# Side-chain substitutions in a minibinder against a thioredoxin domain-containing protein

The target is a thioredoxin domain-containing protein from Syntrophobacteraceae, and the sequence used may be one domain of it. The site spans strands near both ends of that sequence, a tyrosine-bearing loop and neighbouring helices.

Target sequence: MKKVRPLNVAGRKVGVVGLDELLEERGRELAQLPPEAARKEMLEALSRDNYIPAGVRDAYGEAFYRELLRFAGLPVPTDDQAEPTVVILGPGCAQCDNLERTVLEILNQEGLQAVVEHVRDPAAIGEMGIVAVPALMVGRRVLFAGRVPPKGQVRKLLLSALGPSGSHGDER

The binder has 63 residues, forming three strands and a helix.

Starting sequence: RKRKRYRSFSLNLFLKKDEEKEQVKKAFNQVKEAIKNGYYVLIDKDEDGNLIFSYYEKEEEVQ

Predicted starting complex, target first:
Amino acid sequence: MKKVRPLNVAGRKVGVVGLDELLEERGRELAQLPPEAARKEMLEALSRDNYIPAGVRDAYGEAFYRELLRFAGLPVPTDDQAEPTVVILGPGCAQCDNLERTVLEILNQEGLQAVVEHVRDPAAIGEMGIVAVPALMVGRRVLFAGRVPPKGQVRKLLLSALGPSGSHGDER
Amino acid sequence: RKRKRYRSFSLNLFLKKDEEKEQVKKAFNQVKEAIKNGYYVLIDKDEDGNLIFSYYEKEEEVQ
Repeated sequence: MKKVRPLNVAGRKVGVVGLDELLEERGRELAQLPPEAARKEMLEALSRDNYIPAGVRDAYGEAFYRELLRFAGLPVPTDDQAEPTVVILGPGCAQCDNLERTVLEILNQEGLQAVVEHVRDPAAIGEMGIVAVPALMVGRRVLFAGRVPPKGQVRKLLLSALGPSGSHGDER
Repeated sequence: RKRKRYRSFSLNLFLKKDEEKEQVKKAFNQVKEAIKNGYYVLIDKDEDGNLIFSYYEKEEEVQ
């Protein structure tokens, strides 16, 4: 059974078939190639089992190459299209769990791609500089702390923090 | 460990309307592999007739 591996490609999260197997079988060989040759080989190999639209072929190649570098233990260039992290902070009370569900719902409804982390440990919360919970952060930016705003305002804050294109439909 | 980490969303595959037969076969094979990997898959169609496949891990579904 070939594994499906999530990758962030051109700002979207896609499921790539057979990447883990390719790296296991040919990763050391591919890592010795010049970057363009490695990208080309990976694209050709993975195009057999993956739908790769022509308009985003280069973005797929870059994403595959970053994974090759990670496999080989080499320095990986920062991906500016990398998925941001949304952090929910609080000890797992009903309000915190409800906030978590609200955040996930908004992200799906708005088509925003993010990793969601819920930090429950009071020591970890304090180390992050948060003194009131429940709290919500994107990266290092605190969106609110202490009180959960209405869902409409949570949506506005998430759109403002996560995506320039996220405001197209909501500016009215 | 008091940190819980998971993904907020689906993996997505957008299949153009009128795509070549070989490419359509690849897209459906990707969806089949996602199902074998335990993803819950939703299929939708946009205004232009393109198919949108959304893959969800079970515990990442939002009510």

At the outset, the binder's first strand pairs with the backbone of target Lys13 and Val116, while its helix lies against target Asn50 and Tyr51. All structures and binding effects described here are computed, and however plausible, none has been measured. Each step applies one or more substitutions to the template, meaning the best design so far.

## The helix and the first strand

Step 1 combines Asn29Tyr and Lys32Glu in the helix with Ile52Arg in the third strand. Predicted affinity is lower, and the starting design remains the template. Of the original residues, only Asn29 reaches the target, grazing its Asp49. The variant cannot be placed reliably, so the contacts do not explain the loss.

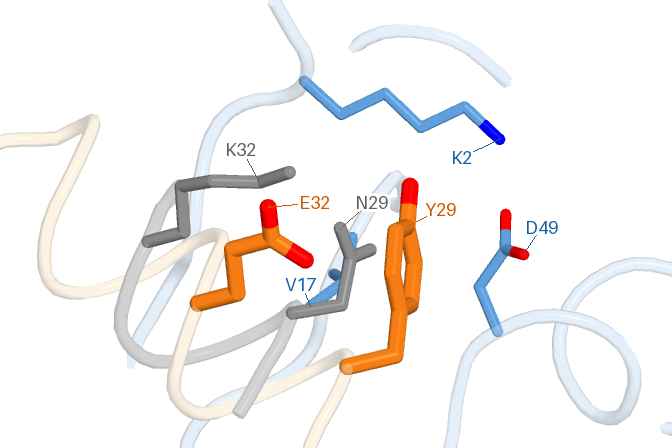
Asn29Tyr and Lys32Glu near target Lys2, Val17 and Asp49, with old side chains in gray, new ones in orange and target residues in blue. Here and below, any dashes link polar atoms that lie close in one sampled model; the description keeps to bonds found in a majority of the models.

Step 2 makes Ser8Ile and Phe14Thr in the first strand and Ile43Thr in the second, giving higher predicted affinity. Ser8 lies against target Leu107, whereas Ile8 meets target Leu112. Thr14 only brushes target Arg12, on which Phe14 rests, and position 43 has no lasting contact in either form. The nonpolar pairing at position 8 may help, but its share is not isolated. All three substitutions enter the template.

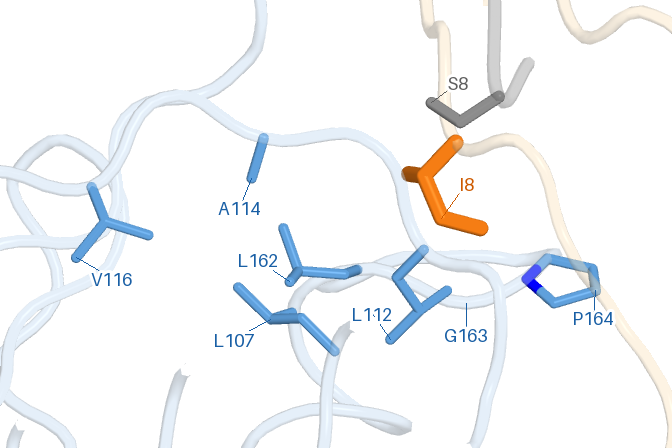
Ser8Ile, with target Leu107, Leu112, Ala114 and Val116.

Step 3 introduces Arg3Glu in the N-terminal loop, Gln30Arg in the helix and Asp44Glu in the second strand. Predicted affinity is much lower, and the set is dropped. In the template, only Gln30 of these engages the target steadily, hydrogen bonding to Asn50 and to the backbone of Gly15 and Tyr51. Arginine may fit that polar niche poorly, although the variant yields no dependable pose to confirm this.

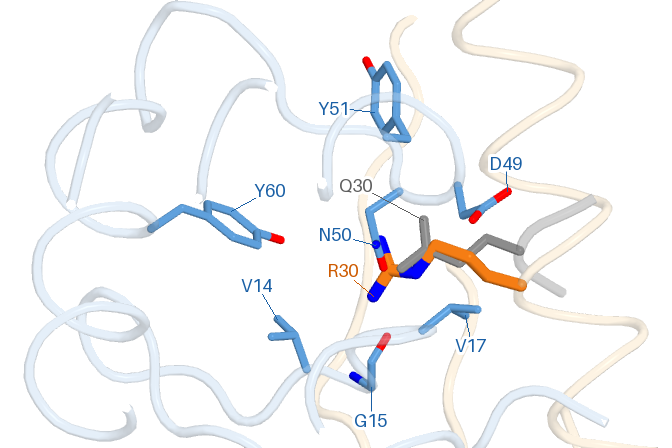
Gln30Arg laid onto the template's pose, with target Gly15, Asn50 and Tyr51.

With Glu33Gln in the helix, Tyr39Met in the following loop and Tyr56Ala in the third strand, step 4 has lower predicted affinity and is not retained. Glu33 rests against target Val17 and Tyr39 against target Val4, while Tyr56 has no stable partner on the target. Poorer coverage of the valines or a weakened binder sheet could be responsible, but the variant's placement is uncertain.

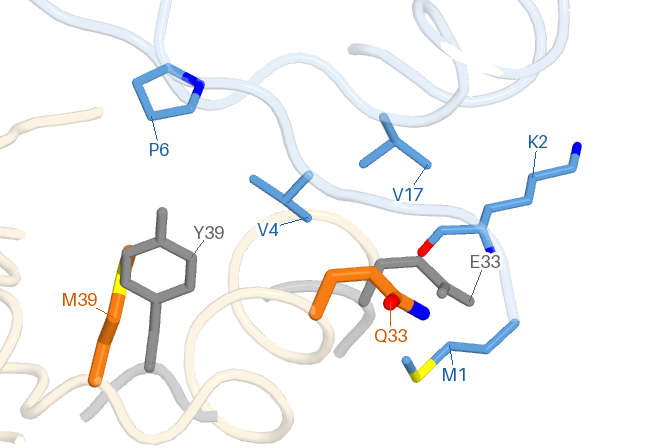
Glu33Gln and Tyr39Met laid onto the template's pose, with target Val4, Pro6 and Val17.

Step 5 alters the first strand through Arg5Asn, Tyr6Phe and Leu15Tyr. The result is a far lower predicted affinity, so the template stands. Arg5 and Tyr6 touch the target in the starting design but have no persistent contact in this template. Leu15 lies against target Tyr51, where a larger ring might cause crowding. Without a reliable model of the complex, that remains conjecture.

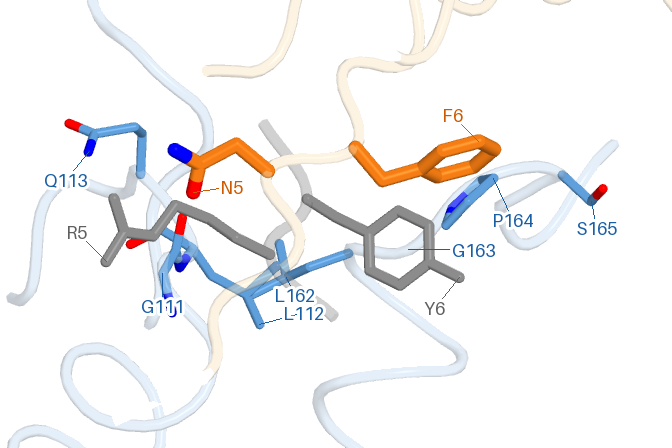
Tyr6Phe and Arg5Asn laid onto the template's pose, with target Leu112, Gln113 and Pro164.

## The face of the binder's sheet

Step 6 brings together Ser10Leu in the first strand, Asp44Ser in the second and Glu61Val in the C-terminal tail. Predicted affinity is much higher, and this variant becomes the template. Ser10 scarcely reaches target Lys13, whereas Leu10 settles against target Leu107. Unlike Asp44, Ser44 engages the target helix, hydrogen bonding to Asn108 through both backbone and side chain and touching Gln109. Position 61 has no steady contact before or after.

The pose also shifts, so that binder Lys4 and Tyr6 pair with the backbone of target Arg120 and His118, respectively. A leucine facing leucine and a small hydroxyl facing an amide plausibly favor this arrangement, though no single substitution can be credited.

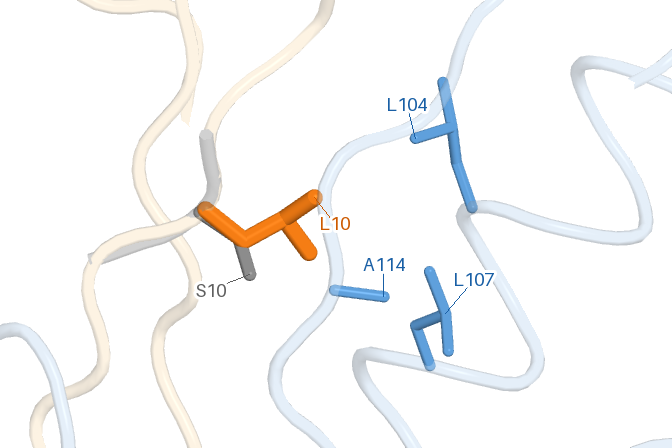
Ser10Leu, with the old binder laid onto the new pose beside target Leu104, Leu107 and Ala114.

In step 7, Ile52Arg alone gives higher predicted affinity and is carried forward. This third-strand position keeps its backbone hydrogen bond to target Asn108, and the arginine adds a hydrogen bond to the backbone of target Gln109 and contact with Gly111. A long hydrogen-bond donor appears well suited to the end of a helix, where carbonyls are often exposed. Elsewhere, binder Asn12 gains hydrogen bonds to target Arg12 and Lys13. The same substitution is part of the unfavorable set in step 1, so its companions or the earlier template probably account for the difference.

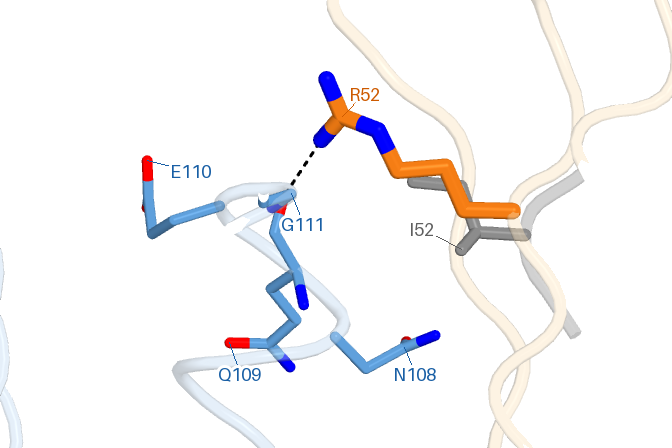
Ile52Arg, with target Asn108, Gln109, Glu110 and Gly111.

Step 8 joins Leu10Phe and Leu15Ile in the first strand to Phe53Leu in the third. Predicted affinity is far lower, and none is kept. The target partners are unchanged: Leu104 and Leu107 for position 10, Tyr51 for position 15 and, marginally, Asn108 for position 53. However, binder Asn12 loses its side-chain bond to the backbone of target Lys13, and binder Arg52 its backbone bond to target Asn108. Altered nonpolar shapes may therefore disturb hydrogen bonds some distance away.

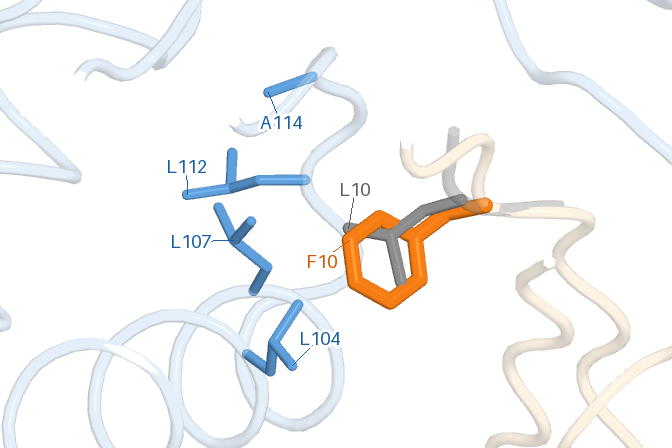
Leu10Phe, with target Leu104, Leu107, Leu112 and Ala114.

## The middle of the binder's helix

Step 9 tests Gln30Thr, and predicted affinity is about the same. The glutamine's hydrogen bonds to target Gly15, Asn50 and Tyr51 give way to contact with target Val17 and a bond to the backbone of target Asp49. Threonine's methyl and hydroxyl groups seem to compensate for the lost amide. The template keeps Gln30.

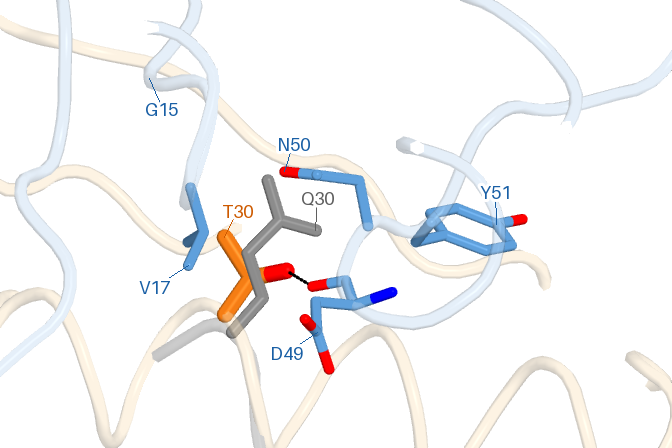
Gln30Thr, with target Gly15, Val17, Asp49, Asn50 and Tyr51.

Step 10 combines Gln30Asn with Ile8Arg and Leu42Thr in the first and second strands. Predicted affinity is much lower, leaving the template as it is. Ile8 contacts target Glu100, Leu104 and Val116, and Leu42 contacts target Leu104, Glu105 and Asn108. No trustworthy pose emerges for the variant. Since position 30 tolerates threonine, placing charged or polar groups around target Leu104 is a reasonable suspect, though asparagine is not cleared.

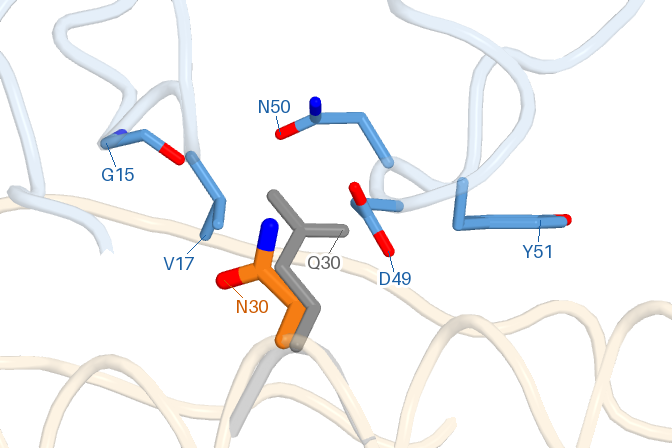
Gln30Asn laid onto the template's pose, with target Gly15, Asn50 and Tyr51.

Asn29Tyr, made alone in step 11, leaves predicted affinity essentially unchanged and is not adopted. Asn29 has no steady contact in this template, while the tyrosine reaches target Asp49, and binder Gln30 gains contact with target Val17. A ring against a carboxylate probably offers little. Of the substitutions in step 1, Lys32Glu is now the likeliest liability, with the caveat that the template has since changed.

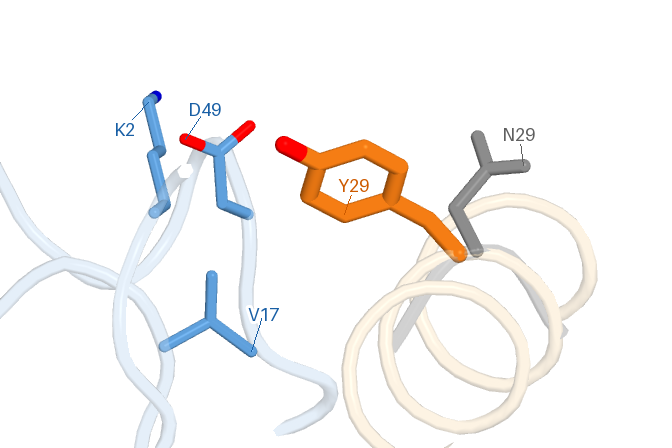
Asn29Tyr, with target Lys2, Val17 and Asp49.

## Along the first strand

Step 12 makes Leu11Met and Leu13Met, along with Lys58Leu in the third strand. The variant has far lower predicted affinity and is discarded. The methionines keep the leucines' target partners, Pro6 and Lys13 to Gly15 for position 11 and Tyr51 for position 13. Leu58, however, cannot reproduce the lysine's salt bridge to target Glu100 and hardly reaches it. Binder Tyr6 and Asn12 also lose hydrogen bonds to target Arg120 and Arg12, and binder Leu10 parts from target Leu104. The missing charge pair is a plausible cause, although the more flexible methionines may contribute.

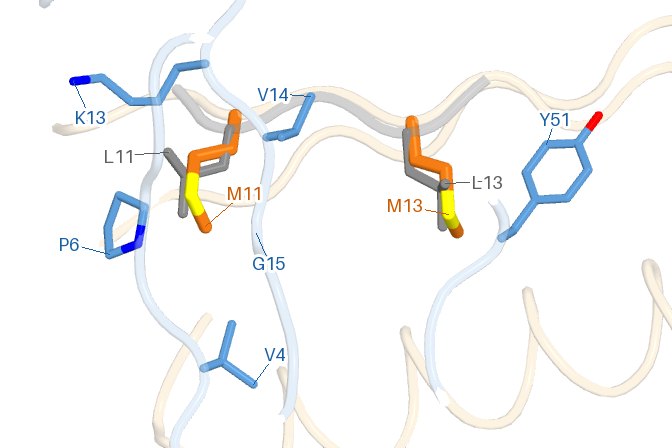
Leu11Met and Leu13Met, with target Pro6, Lys13, Val14, Gly15 and Tyr51.

Step 13, Arg5Thr, has no appreciable effect on predicted affinity. Arg5 forms a salt bridge with target Glu117 and lies against target Val119, and threonine retains only the latter contact. The bridge may be worth little, or threonine's preference for strands may offset its loss. Arg5 stays in the template.

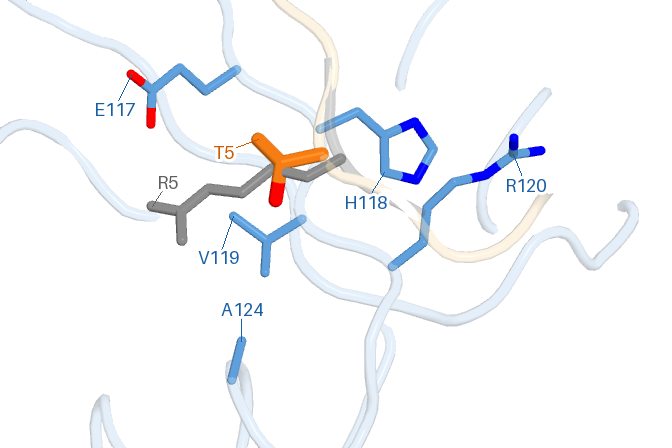
Arg5Thr, with target Glu117, His118 and Val119.

After Asn12Asp in step 14, predicted affinity is level with that of the template, which is retained. Backbone pairing with target Lys13 persists, and the hydrogen bond to target Arg12 becomes a salt bridge, but the side-chain bond to the Lys13 backbone disappears. Binder Leu10 gains a backbone bond to target Gln113, while binder Leu11 loses touch with target Gly15. These changes appear to cancel.

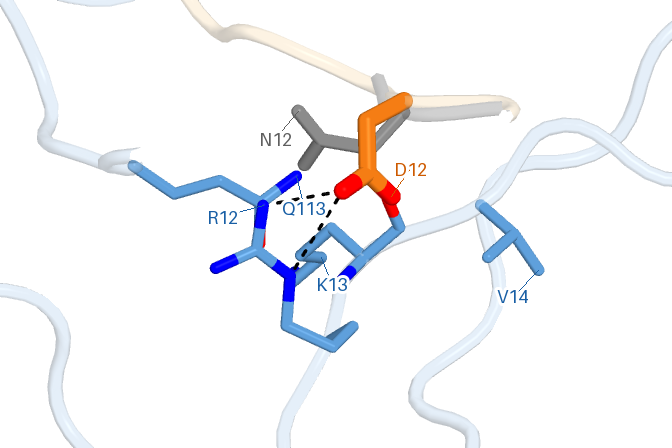
Asn12Asp, with target Arg12, Lys13, Val14 and Gln113.

## Around target Tyr51 and Asn108

Step 15 introduces Thr14Trp in the first strand, Lys26Ser in the helix and Ser54Tyr in the third strand. Predicted affinity is much lower, and the set is dropped. Lys26 stretches along target Ser47, Arg48, Asn50 and Tyr51, whereas serine offers only hydrogen bonds to the backbone there. Tyr54 touches target Asn108 and Gly111 but lacks the hydrogen bond from Ser54 to Asn108, and Trp14 merely skims the surface. The binder's helix gains other hydrogen bonds as its Tyr6 and Asn12 lose those to the target arginines. Any of these losses could contribute.

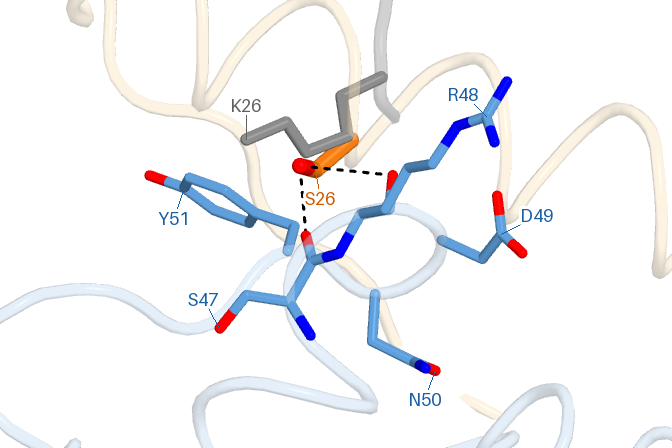
Lys26Ser, with target Ser47, Arg48, Asn50 and Tyr51.

Step 16 is the single substitution Arg52Lys, for which predicted affinity is far lower. Lysine preserves the charge and the backbone bond to target Asn108, but neither the bond to the backbone of target Gln109 nor the contact with Gly111. Binder Leu42 also loses its backbone bond to Asn108. Together with step 7, this suggests that the reach and hydrogen-bonding geometry of the guanidinium group matter beyond its charge. Arg52 stays.

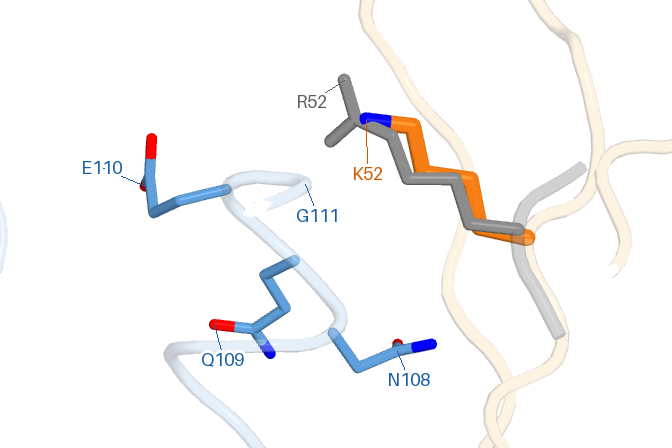
Arg52Lys, with target Asn108, Gln109, Glu110 and Gly111.

Step 17 makes Phe9Met in the first strand, Gln30Ile in the helix and Leu42Val in the second strand. A much lower predicted affinity follows, and the template is unchanged. Met9 gives up the phenylalanine's contact with target Val115. Ile30 touches target Val17, Asn50 and Tyr51 without hydrogen bonding. Val42 no longer reaches target Leu104 or Glu105 and loses the backbone bond to Asn108. Backbone pairing by binder Lys4 and Tyr6 is lost too, so the cause may be spread across the interface.

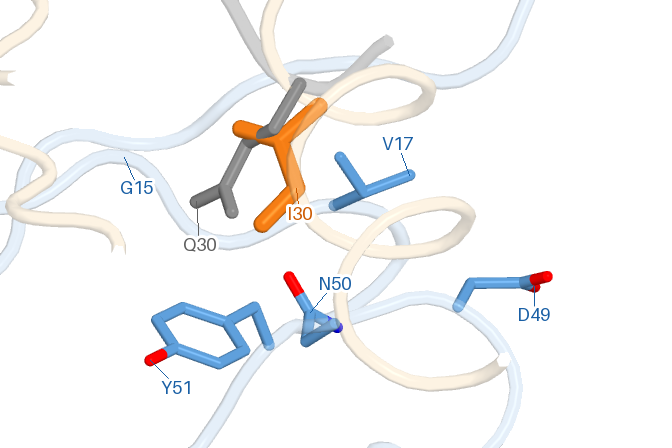
Gln30Ile, with target Val17, Asn50 and Tyr51.

With Lys26Leu in the helix, step 18 shows little change in predicted affinity and is not carried forward. Leucine loses the hydrogen bond to the backbone of target Ser47 but lies against target Asp49, Asn50 and Tyr51, while binder Leu13 loses contact with that tyrosine. The lysine's aliphatic stem may thus be more useful here than its charge.

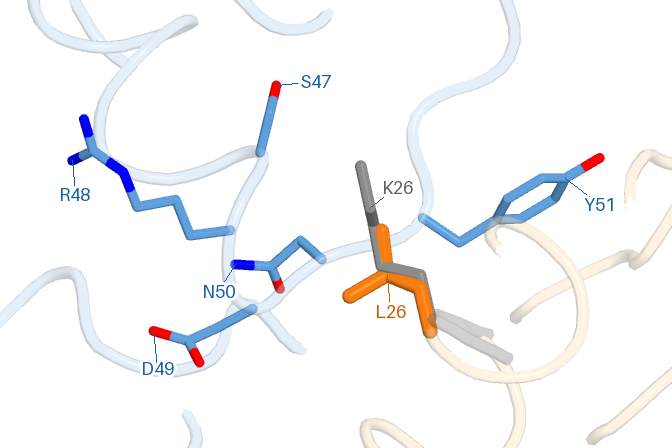
Lys26Leu, with target Ser47, Asp49, Asn50 and Tyr51.

## The interface as a whole

The best design overall is the template from step 7, whose predicted affinity is much higher than that of the start and whose interface is modelled with confidence. It carries Ser8Ile, Ser10Leu, Phe14Thr, Ile43Thr, Asp44Ser, Ile52Arg and Glu61Val.

Final sequence: RKRKRYRIFLLNLTLKKDEEKEQVKKAFNQVKEAIKNGYYVLTSKDEDGNLRFSYYEKEEVVQ

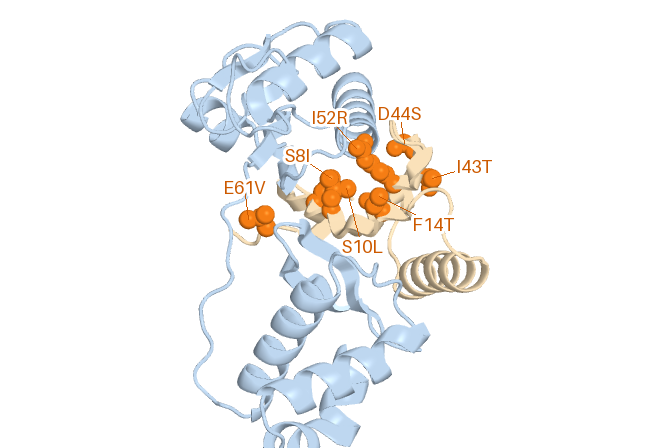
The final complex, with the target in pale blue, the binder in pale orange and side chains that differ from the start as orange spheres.

The predictions favor a binder whose N-terminal segment pairs with the backbone of target Val116, His118 and Arg120, with aliphatic side chains at binder positions 8, 10 and 42 covering target Leu104 and Leu107. Beside this patch, they favor small hydroxyl-bearing residues at 44 and 54 for target Asn108, and arginine at 52 for the end of the target helix. The arginine is supported by single substitutions, whereas the other preferences, including lysine at 58 opposite target Glu100, are inferred from combined ones.

Around target Tyr51, the favored design supplies leucines at 13 and 15, and the models accept lysine or leucine at 26 and glutamine or threonine at 30. Charge at binder positions 5 and 12 appears optional. The predictions argue against lysine at 52 and, less directly, against shortening Leu42, placing polar groups over target Leu104, or introducing aromatic bulk at positions 10 and 54.